Refining a minibinder against a Sinorhizobium DUF4304 protein

The target is a DUF4304 domain-containing protein from Sinorhizobium. The site spans helices, loops and a few strand residues, mixing lysines and arginines with aromatic and other nonpolar side chains.

Target sequence: MSCDCPRGLLISHYLKGNTVRTQKEIKADLLAALNAVGDERLALLGFERREGSFTYTRILEDAEQDIVFAADCFPTYQPDEEMHLHPAMRLGMRSVTKAALELVAGNKSLLADAPEIIVNQPIEFTAPKEQHVRWFASGSDQMKARIREIVAFIEQWPAPFLDEIRTPHDLIKIYERSDERMLKQRHWYLFVAAAQIVSHGNRADALSILEDNLGAPGLRKRYAVAFETLTHHPLRSAVGISDSEAS

Starting minibinder, 94 residues: GDIIDDIVDEVIKILDPFNLVPKKPKAKKKQKKIIKKFAKIALKKLKKELGDDSPDDYLIEVVLELVGDILKPKFYIIGPEPIIEVNIDESKLL

Predicted starting complex, target first:
């Protein structure tokens, strides 16, 4: 290390490895830590990751479940760290996506322009607030330590929650108990209505979900196509019998 | 405008119980600027989608819900106190 005066604003950052590392080098540390520490333990939970990927995926019945090791290099909000690891869980169900697209007449903007993603949220939302921690890492040893901590967190909170979410009916149960572990954005209720149709074919129950959650005048106007689909035509099928071009 | 300032204040009220509002005045001011910028974009886009003749309180209701839905997880990731140092990419928010 070069010996500089103690007054440099970047002394601690500069001294961490003689040079500032590139994003590619830091992400390579993440991949190595996933390979060394994450893959075996997450495989015990049924999750698999392709070489070079930051995403672990498992399929339980109808549900495709992802744990994405999302990360920011040199986060401006924590400038002394090389990386902030903020893993996310994502959930998809093909039958629910198809029904949701039919419900909104192909208008993907009502499904956050990502109809294949029912929820995308930080994994910490599956845990009580006192268990929320922030994972920062600088260098290979810290990266491995943070990945061990995150894997232990996944084993305890998001993975058991995801174990409960296997079929469209399970989405309805989460909705009915107002499960606080699920982030509830406006399009969540469109997916729940779609799940009601796929599971039971009951348009009245799906409409009730929309009325209860999207029925305020402004929201009703924005989501009017979904209300119209459920109230006006027996030939509009949100359960997969459709001549819709969106499928 | 005054409608945008009202939206900003209401979004702050939504974030506060989740401990997502910074205590430092400079960081709080930056958070309000981010919310305000996003609310303006959302309101303009929604006026086009819903019609210029829609009552303002219909538009406010939708903007408030969408801004809260989109910004809550992002402010969670960033954290309240260092928000001064962050720019949120609003190009994909609506």
């Amino acid at each position: 290390m070069s010996c500089d005066c103690p007054r440099g604003l970047l002394i601690s950052h500069y001294l961490k490895g003689n040079t500032v590392r590139t994003q590619k080098e830091i992400k390579a540390d993440l991949l190595a830590a996933l390979n060394a520490v994450g893959d075996e333990r997450l495989a015990l939970l049924g999750f698999e990751r392709r070489e070079g990927s930051f995403t672990y995926t498992r399929i339980l019945e109808d549900a495709e479940q992802d744990i994405v090791f999302a990360a920011d290099c040199f986060p401006t909000y924590q400038p002394d760290e090389e990386m902030h690891l903020h893993p996310a869980m994502r959930l998809g169900m093909r039958s629910v996506t198809k029904a949701a697209l039919e419900l909104v007449a192909g208008n993907k903007s009502l499904l956050a322009d990502a109809p294949e993603i029912i929820v995308n949220q930080p994994i910490e939302f599956t845990a009580p607030k006192e268990q929320h921690v922030r994972w920062f890492a600088s260098g290979s040893d810290q990266m491995k330590a943070r990945i061990r901590e995150i894997v232990a967190f996944i084993e305890q909170w998001p993975a058991p929650f995801l174990d409960e979410i296997r079929t469209p009916h399970d989405l309805i149960k989460i909705y009915e108990r107002s499960d606080e572990r699920m982030l509830k954005q406006r399009h969540w209720y469109l997916f729940v209505a779609a799940a009601q149709i796929v599971s039971h074919g009951n348009r009245a129950d799906a409409l009730s979900i929309l009325e209860d959650n999207l029925g305020a005048p402004g929201l009703r106007k924005r989501y009017a196509v979904a209300f119209e689909t459920l109230t006006h035509h027996p030939l509009r099928s949100a359960v997969g019998i459709s001549d819709s071009e969106a499928s | 405008g005054d409608i945008i300032d009202d939206i900003v204040d209401e979004v702050i009220k939504i974030l506060d119980p989740f401990n997502l509002v910074p205590k430092k005045p400079k960081a709080k001011k930056k958070q309000k600027k981010i919310i305000k910028k996003f609310a303006k974009i959302a309101l303009k886009k929604l006026k086009k989608e819903l019609g210029d003749d829609s009552p303002d309180d219909y538009l406010i209701e939708v903007v408030l819900e969408l801004v809260g839905d989109i910004l809550k997880p992002k402010f969670y990731i960033i954290g309240p106190e260092p928000i001064i140092e962050v720019n949120i990419d609003e190009s994909k928010l609506l």

All structures and binding outcomes here come from computation, and none is an experimental measurement.

At the start, the binder's third helix supplies much of the interface. Its Tyr58 and Val62 rest against target Gly218, its Glu65 and Asp69 pair with target Arg186, and its Tyr76 lies against target Pro122, Glu124, Phe125 and His132. Each mutant is made from the best design so far and compared with it.

1. E49D+I77H is a far poorer predicted binder than the starting design. Originally, Glu49 in the binder's second helix forms a salt bridge with target Arg222, while binder Ile77 touches target His86 and makes a backbone hydrogen bond to target Arg134. Aspartate has less reach and histidine is more polar, so either could be responsible. The mutant has no reliable modelled placement to show which, and the starting design stays.

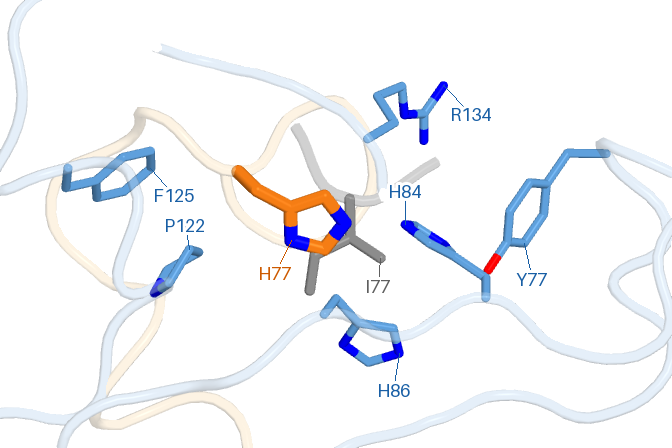
I77H laid onto the earlier pose, with the old side chain in gray, the new one in orange and target residues, including His86 and Arg134, in blue. Only one of the repeated predictions is pictured each time, with dashes for its possible hydrogen bonds; a bond that most other predictions lack is treated as absent in the text.

2. With Y58F+I78L, predicted binding is greatly reduced. Binder Tyr58 normally sits against target Pro217 and Gly218, and binder Ile78, in a loop, meets target Tyr77 and hydrogen-bonds through its backbone to target Arg134. Removing a hydroxyl and moving a methyl branch look conservative, yet the mutant cannot be placed with confidence. The contacts do not explain so large a loss.

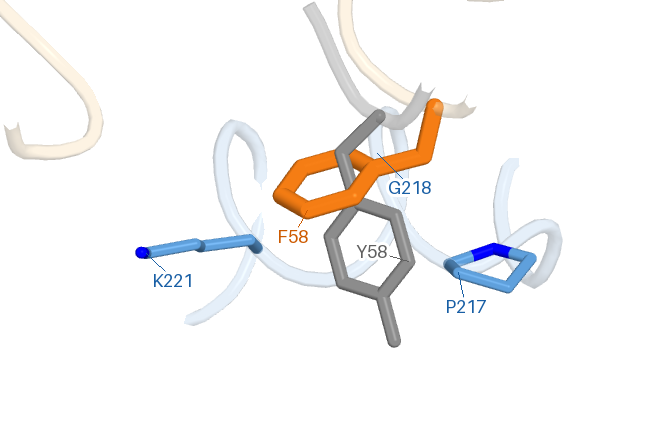
Y58F beside target Pro217, Gly218 and Lys221.

3. L66D+P73M+G79W+E85L underperforms badly in silico. Binder Leu66, Pro73 and Gly79 only graze the target beforehand, and binder Glu85 rests on target Thr76. No dependable complex emerges afterward. Replacing a proline and a loop glycine may disturb the binder's local shape, but the four effects cannot be separated.

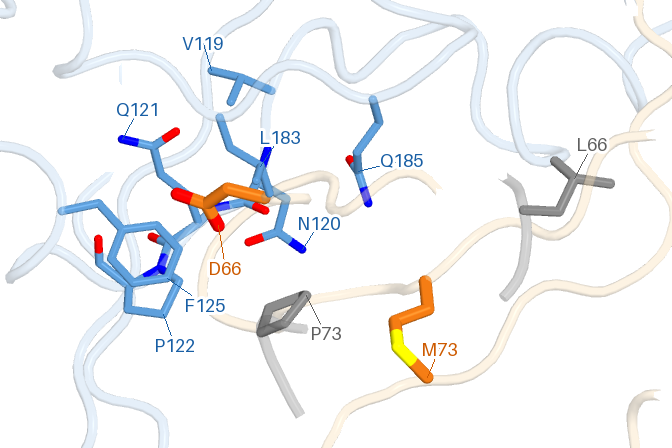
L66D and P73M laid onto the earlier pose, with target Pro122, Phe125, Leu183 and Gln185.

4. The predicted effect of Y58F+I78K is strongly negative. Lysine puts a charge where binder Ile78 offered a nonpolar surface to target Tyr77, a plausible mismatch, though the new contacts are too uncertain to read. Y58F also appears in mutant 2, but both times position 78 changes with it, so the lost hydroxyl cannot be singled out.

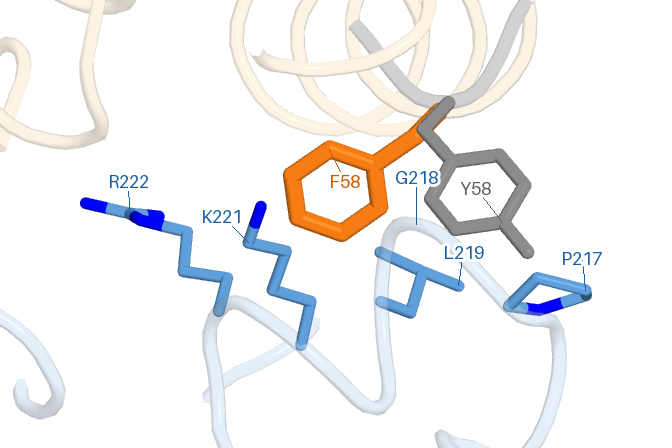
Y58F laid onto the earlier pose, near target Pro217, Gly218, Leu219, Lys221 and Arg222.

5. F18Y+Y58E outperforms the starting design in silico. Binder loop residue 18 only brushes target Lys129, before and after. Binder Glu58 keeps the tyrosine's contacts with target Pro217 and Gly218, and binder Glu61 gains one with target Leu219. An aromatic ring is evidently unnecessary at position 58, and glutamate may suit the positive charge of nearby target Lys221. Neither replacement is tested alone, and both carry forward as the best design so far.

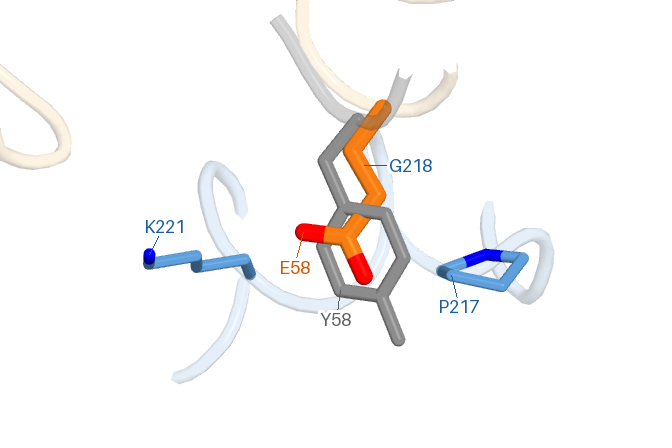
Y58E beside target Pro217, Gly218 and Lys221.

6. L66E+I78P is predicted to be very harmful. Binder residue 66 goes from simply touching target Arg222 to salt bridges with target Arg186 and Arg222. Binder Pro78 keeps the backbone hydrogen bond to target Arg134 but meets target Pro122 instead of Tyr77. The whole binder shifts, gaining contacts at its Asp16 and Tyr18 while its Pro17, Glu61 and Asp69 lose hydrogen bonds to target Lys129, Gly218 and Arg186, respectively. That displacement may cost more than the new charge pairs return, and the mutant is dropped.

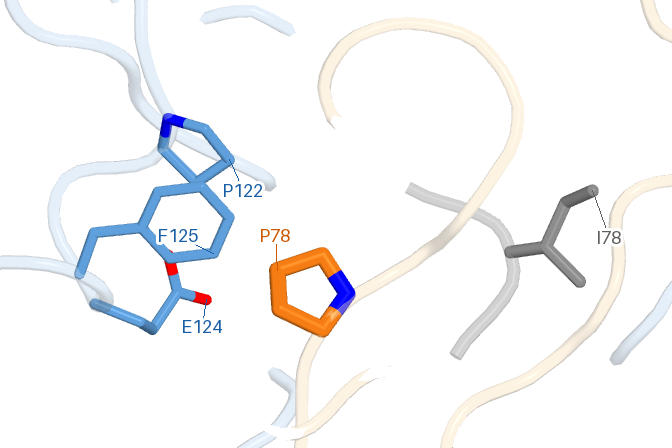
I78P with the old binder laid onto the new pose, near target Pro122, Glu124 and Phe125.

7. E58D+L66F gives a poorer predicted binder and is not kept. Binder Asp58 still meets target Pro217 and Gly218, and binder Phe66 lies against target Arg222 as the leucine did. Binder Glu61, however, loses its hydrogen bond to the backbone of target Gly218. The shorter acid or the bulkier ring could be changing how the third helix sits.

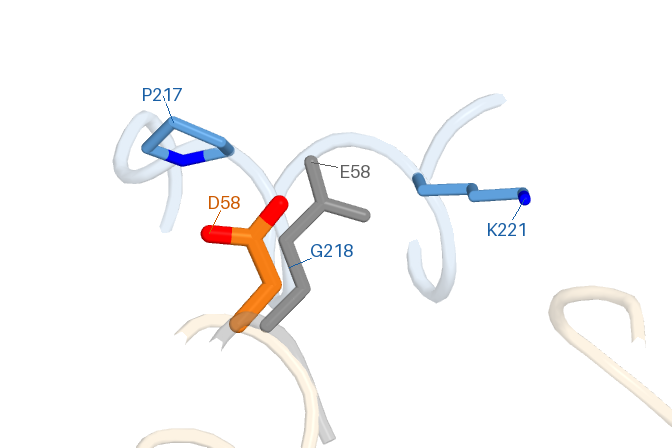
E58D beside target Pro217, Gly218 and Lys221.

8. For E58P+E65A+D69K+P73K, predicted binding is sharply reduced. Binder Glu65 and Asp69 both formed salt bridges with target Arg186, and the mutant removes one charge and reverses the other. It also adds a second lysine and puts a proline at position 58 of the third helix. Charge repulsion and helix distortion are reasonable suspects, although no trustworthy bound structure is available to check them.

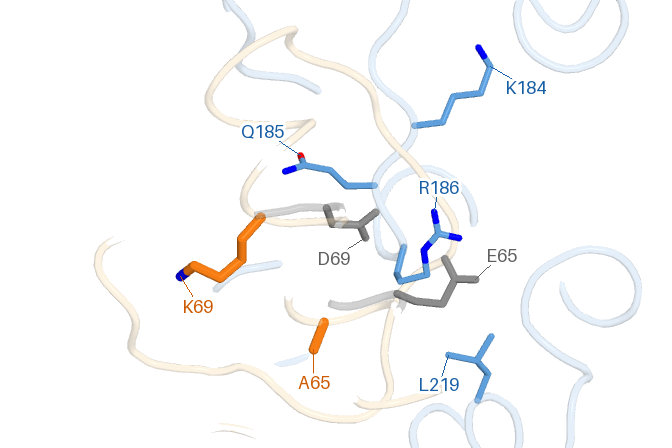
D69K and E65A laid onto the earlier pose, with target Lys184, Gln185, Arg186 and Leu219.

9. L66E+K72I+I78P+P82D has a positive predicted effect and becomes the best design so far. Binder Glu66 bridges target Arg186 and Arg222. Binder Ile72 settles against target Phe125 and Leu183, a nonpolar patch that the lysine hardly touched. Binder Pro78 preserves the contacts with target Tyr77 and Arg134. In the binder's fourth helix, Asp82 adds a hydrogen bond to target Gln78 and a salt bridge to Arg134, where proline had no lasting contact. Binder Glu65 also gains a salt bridge to target Arg222, though binder Ile77 loses its backbone bond to Arg134. Since mutant 6 shares the same parent and L66E+I78P, the difference comes from K72I, P82D or both, perhaps by holding the binder in place.

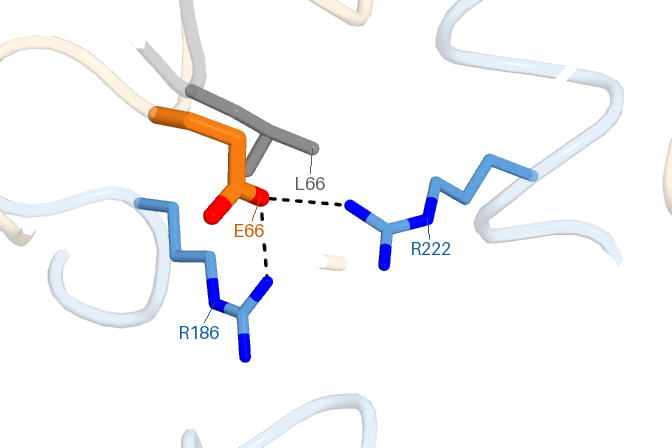
L66E with target Arg186 and Arg222.

10. L50Q+E58Y underperforms in silico and is set aside. Binder Gln50 gains hydrogen bonds to target Gly218 and Lys221, where leucine made only a glancing contact. But binder Glu58 by now has a salt bridge to target Lys221, and tyrosine gives it up to lie against target Ala216 and Pro217. Binder Glu65 also loses its links to target Arg222 and Tyr223. These losses probably outweigh the new hydrogen bonds.

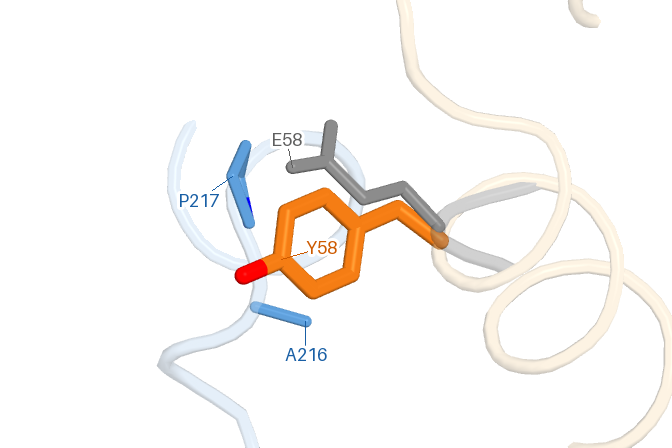
E58Y with the old binder laid onto the new pose, beside target Ala216 and Pro217.

11. The predicted effect of D69T+I72M+I77K+D82I is negative. Binder Lys77 gains a salt bridge with target Asp72, and binder Tyr76 a hydrogen bond with target Glu124. Against that, binder Thr69 loses the aspartate's polar bonds to target Gln185 and Arg186, and binder Ile82 loses those to target Gln78 and Arg134. Binder Met72 retains target Leu183 but not Phe125. The gains seem too small to make up for removing two well-paired acids, among other losses.

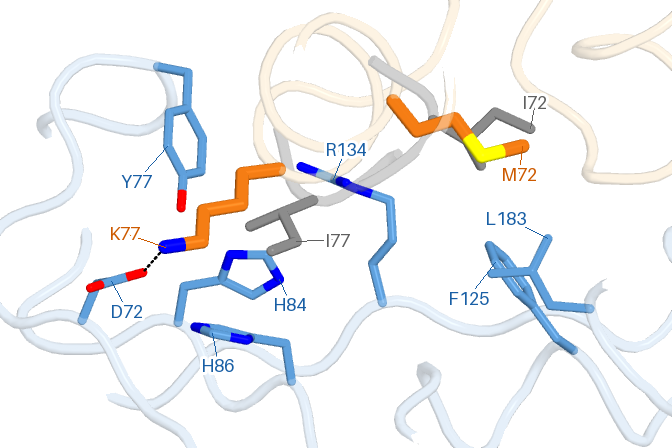
I77K and I72M with target Asp72, Tyr77, His86, Phe125, Arg134 and Leu183.

12. E58A+V62T+D82T+L94I is a much poorer predicted binder. It removes the acids that paired with target Lys221 and Arg134, and adds a hydroxyl where binder Val62 fitted against target Gly218, Leu219 and Arg222. It also alters the binder's terminal Leu94, which made a backbone hydrogen bond to Arg222. The lost charge pairs are a likely factor, but the mutant's position on the target is too uncertain to tell.

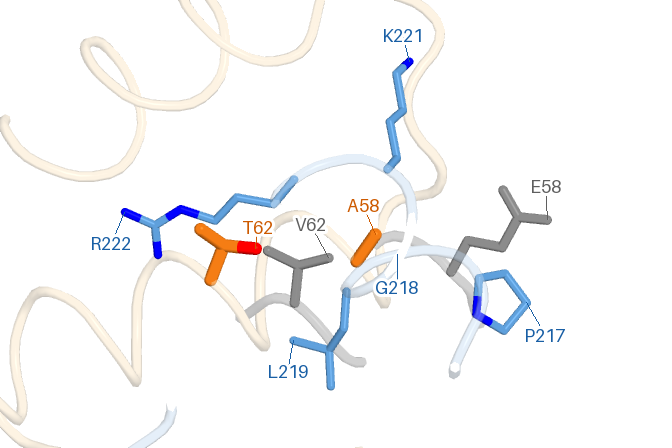
V62T and E58A with target Pro217, Gly218, Leu219, Lys221 and Arg222.

13. With N19D+L46I, predicted binding is improved, and both replacements carry forward. Binder Asn19, in a loop, only skimmed target Lys129, whereas the similarly sized but charged Asp19 forms a salt bridge with it. Binder Ile46 just reaches target Arg222, where leucine had no stable contact. Binder Pro73 and Val86 gain contacts with target Pro122 and Tyr77, respectively, although binder Lys45 comes close to the like charge of target Arg222. The new salt bridge is the simplest explanation, but L46I may contribute.

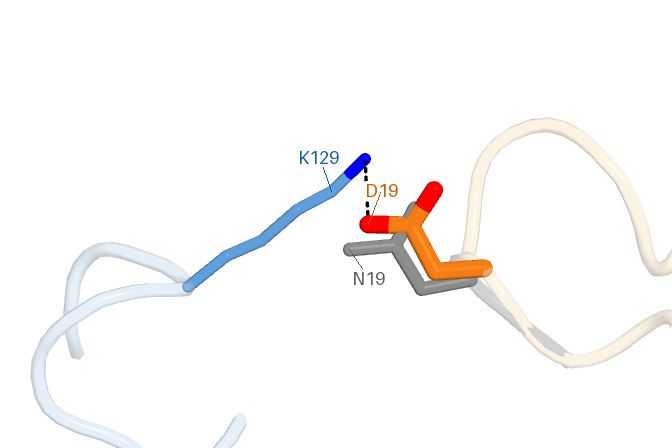
N19D beside target Lys129.

14. E10Q+V67L leaves predicted binding essentially unchanged. Binder positions 10 and 67, in the first and third helices, have no persistent contact with the target before or after, which fits a neutral result. The replacements are not carried forward.

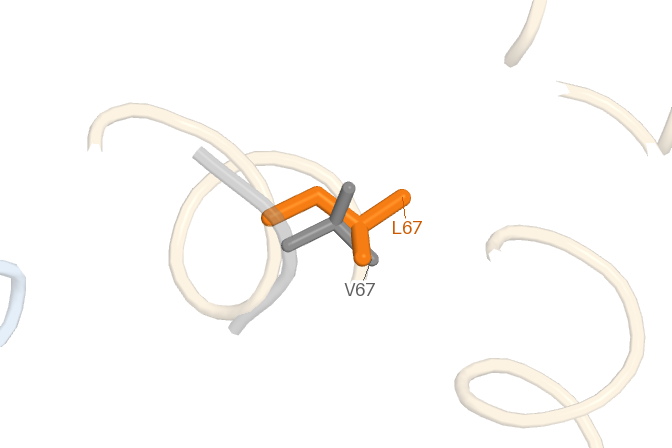
V67L, with no target residue close enough to be drawn.

The overall best design is mutant 13, which carries F18Y+N19D+L46I+Y58E+L66E+K72I+I78P+P82D. It is a far better predicted binder than the starting design, and its interface is modelled with confidence.

Final sequence: GDIIDDIVDEVIKILDPYDLVPKKPKAKKKQKKIIKKFAKIALKKIKKELGDDSPDDELIEVVLEEVGDILIPKFYIPGPEDIIEVNIDESKLL

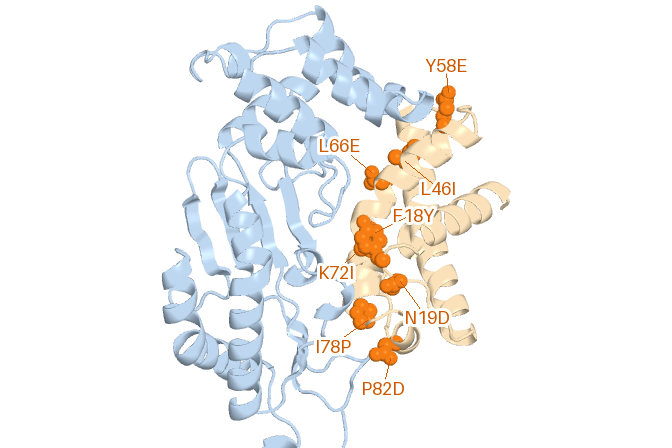
The whole final complex, with the target in pale blue, the binder in pale orange and the side chains that differ from the start as orange spheres.

Above all, the predictions favor acidic side chains facing this target's lysines and arginines. Binder Glu49, Glu65 and Glu66 pair with target Arg222, and binder Glu66 and Asp69 engage target Arg186. Binder Glu58, Asp19 and Asp82 pair with target Lys221, Lys129 and Arg134, respectively. Reach may matter too, since both mutants that shorten a glutamate to aspartate, at 49 or 58, underperform in silico.

Between those charges, the favored designs use nonpolar or aromatic side chains. Binder Val62 sits against target Gly218 and Leu219, binder Tyr18 and Ile72 against target Phe125, binder Ile77 against target His86, and binder Pro78 against target Tyr77. Binder Tyr76 covers target Pro122 and Phe125 while hydrogen-bonding to target His132.

Every mutant combines replacements, so preferences at single positions remain inferences. With that limit, the predictions argue against removing or reversing the binder's paired acids, against polar side chains at its positions 62, 77 and 78, and against taking L66E+I78P without the accompanying K72I+P82D.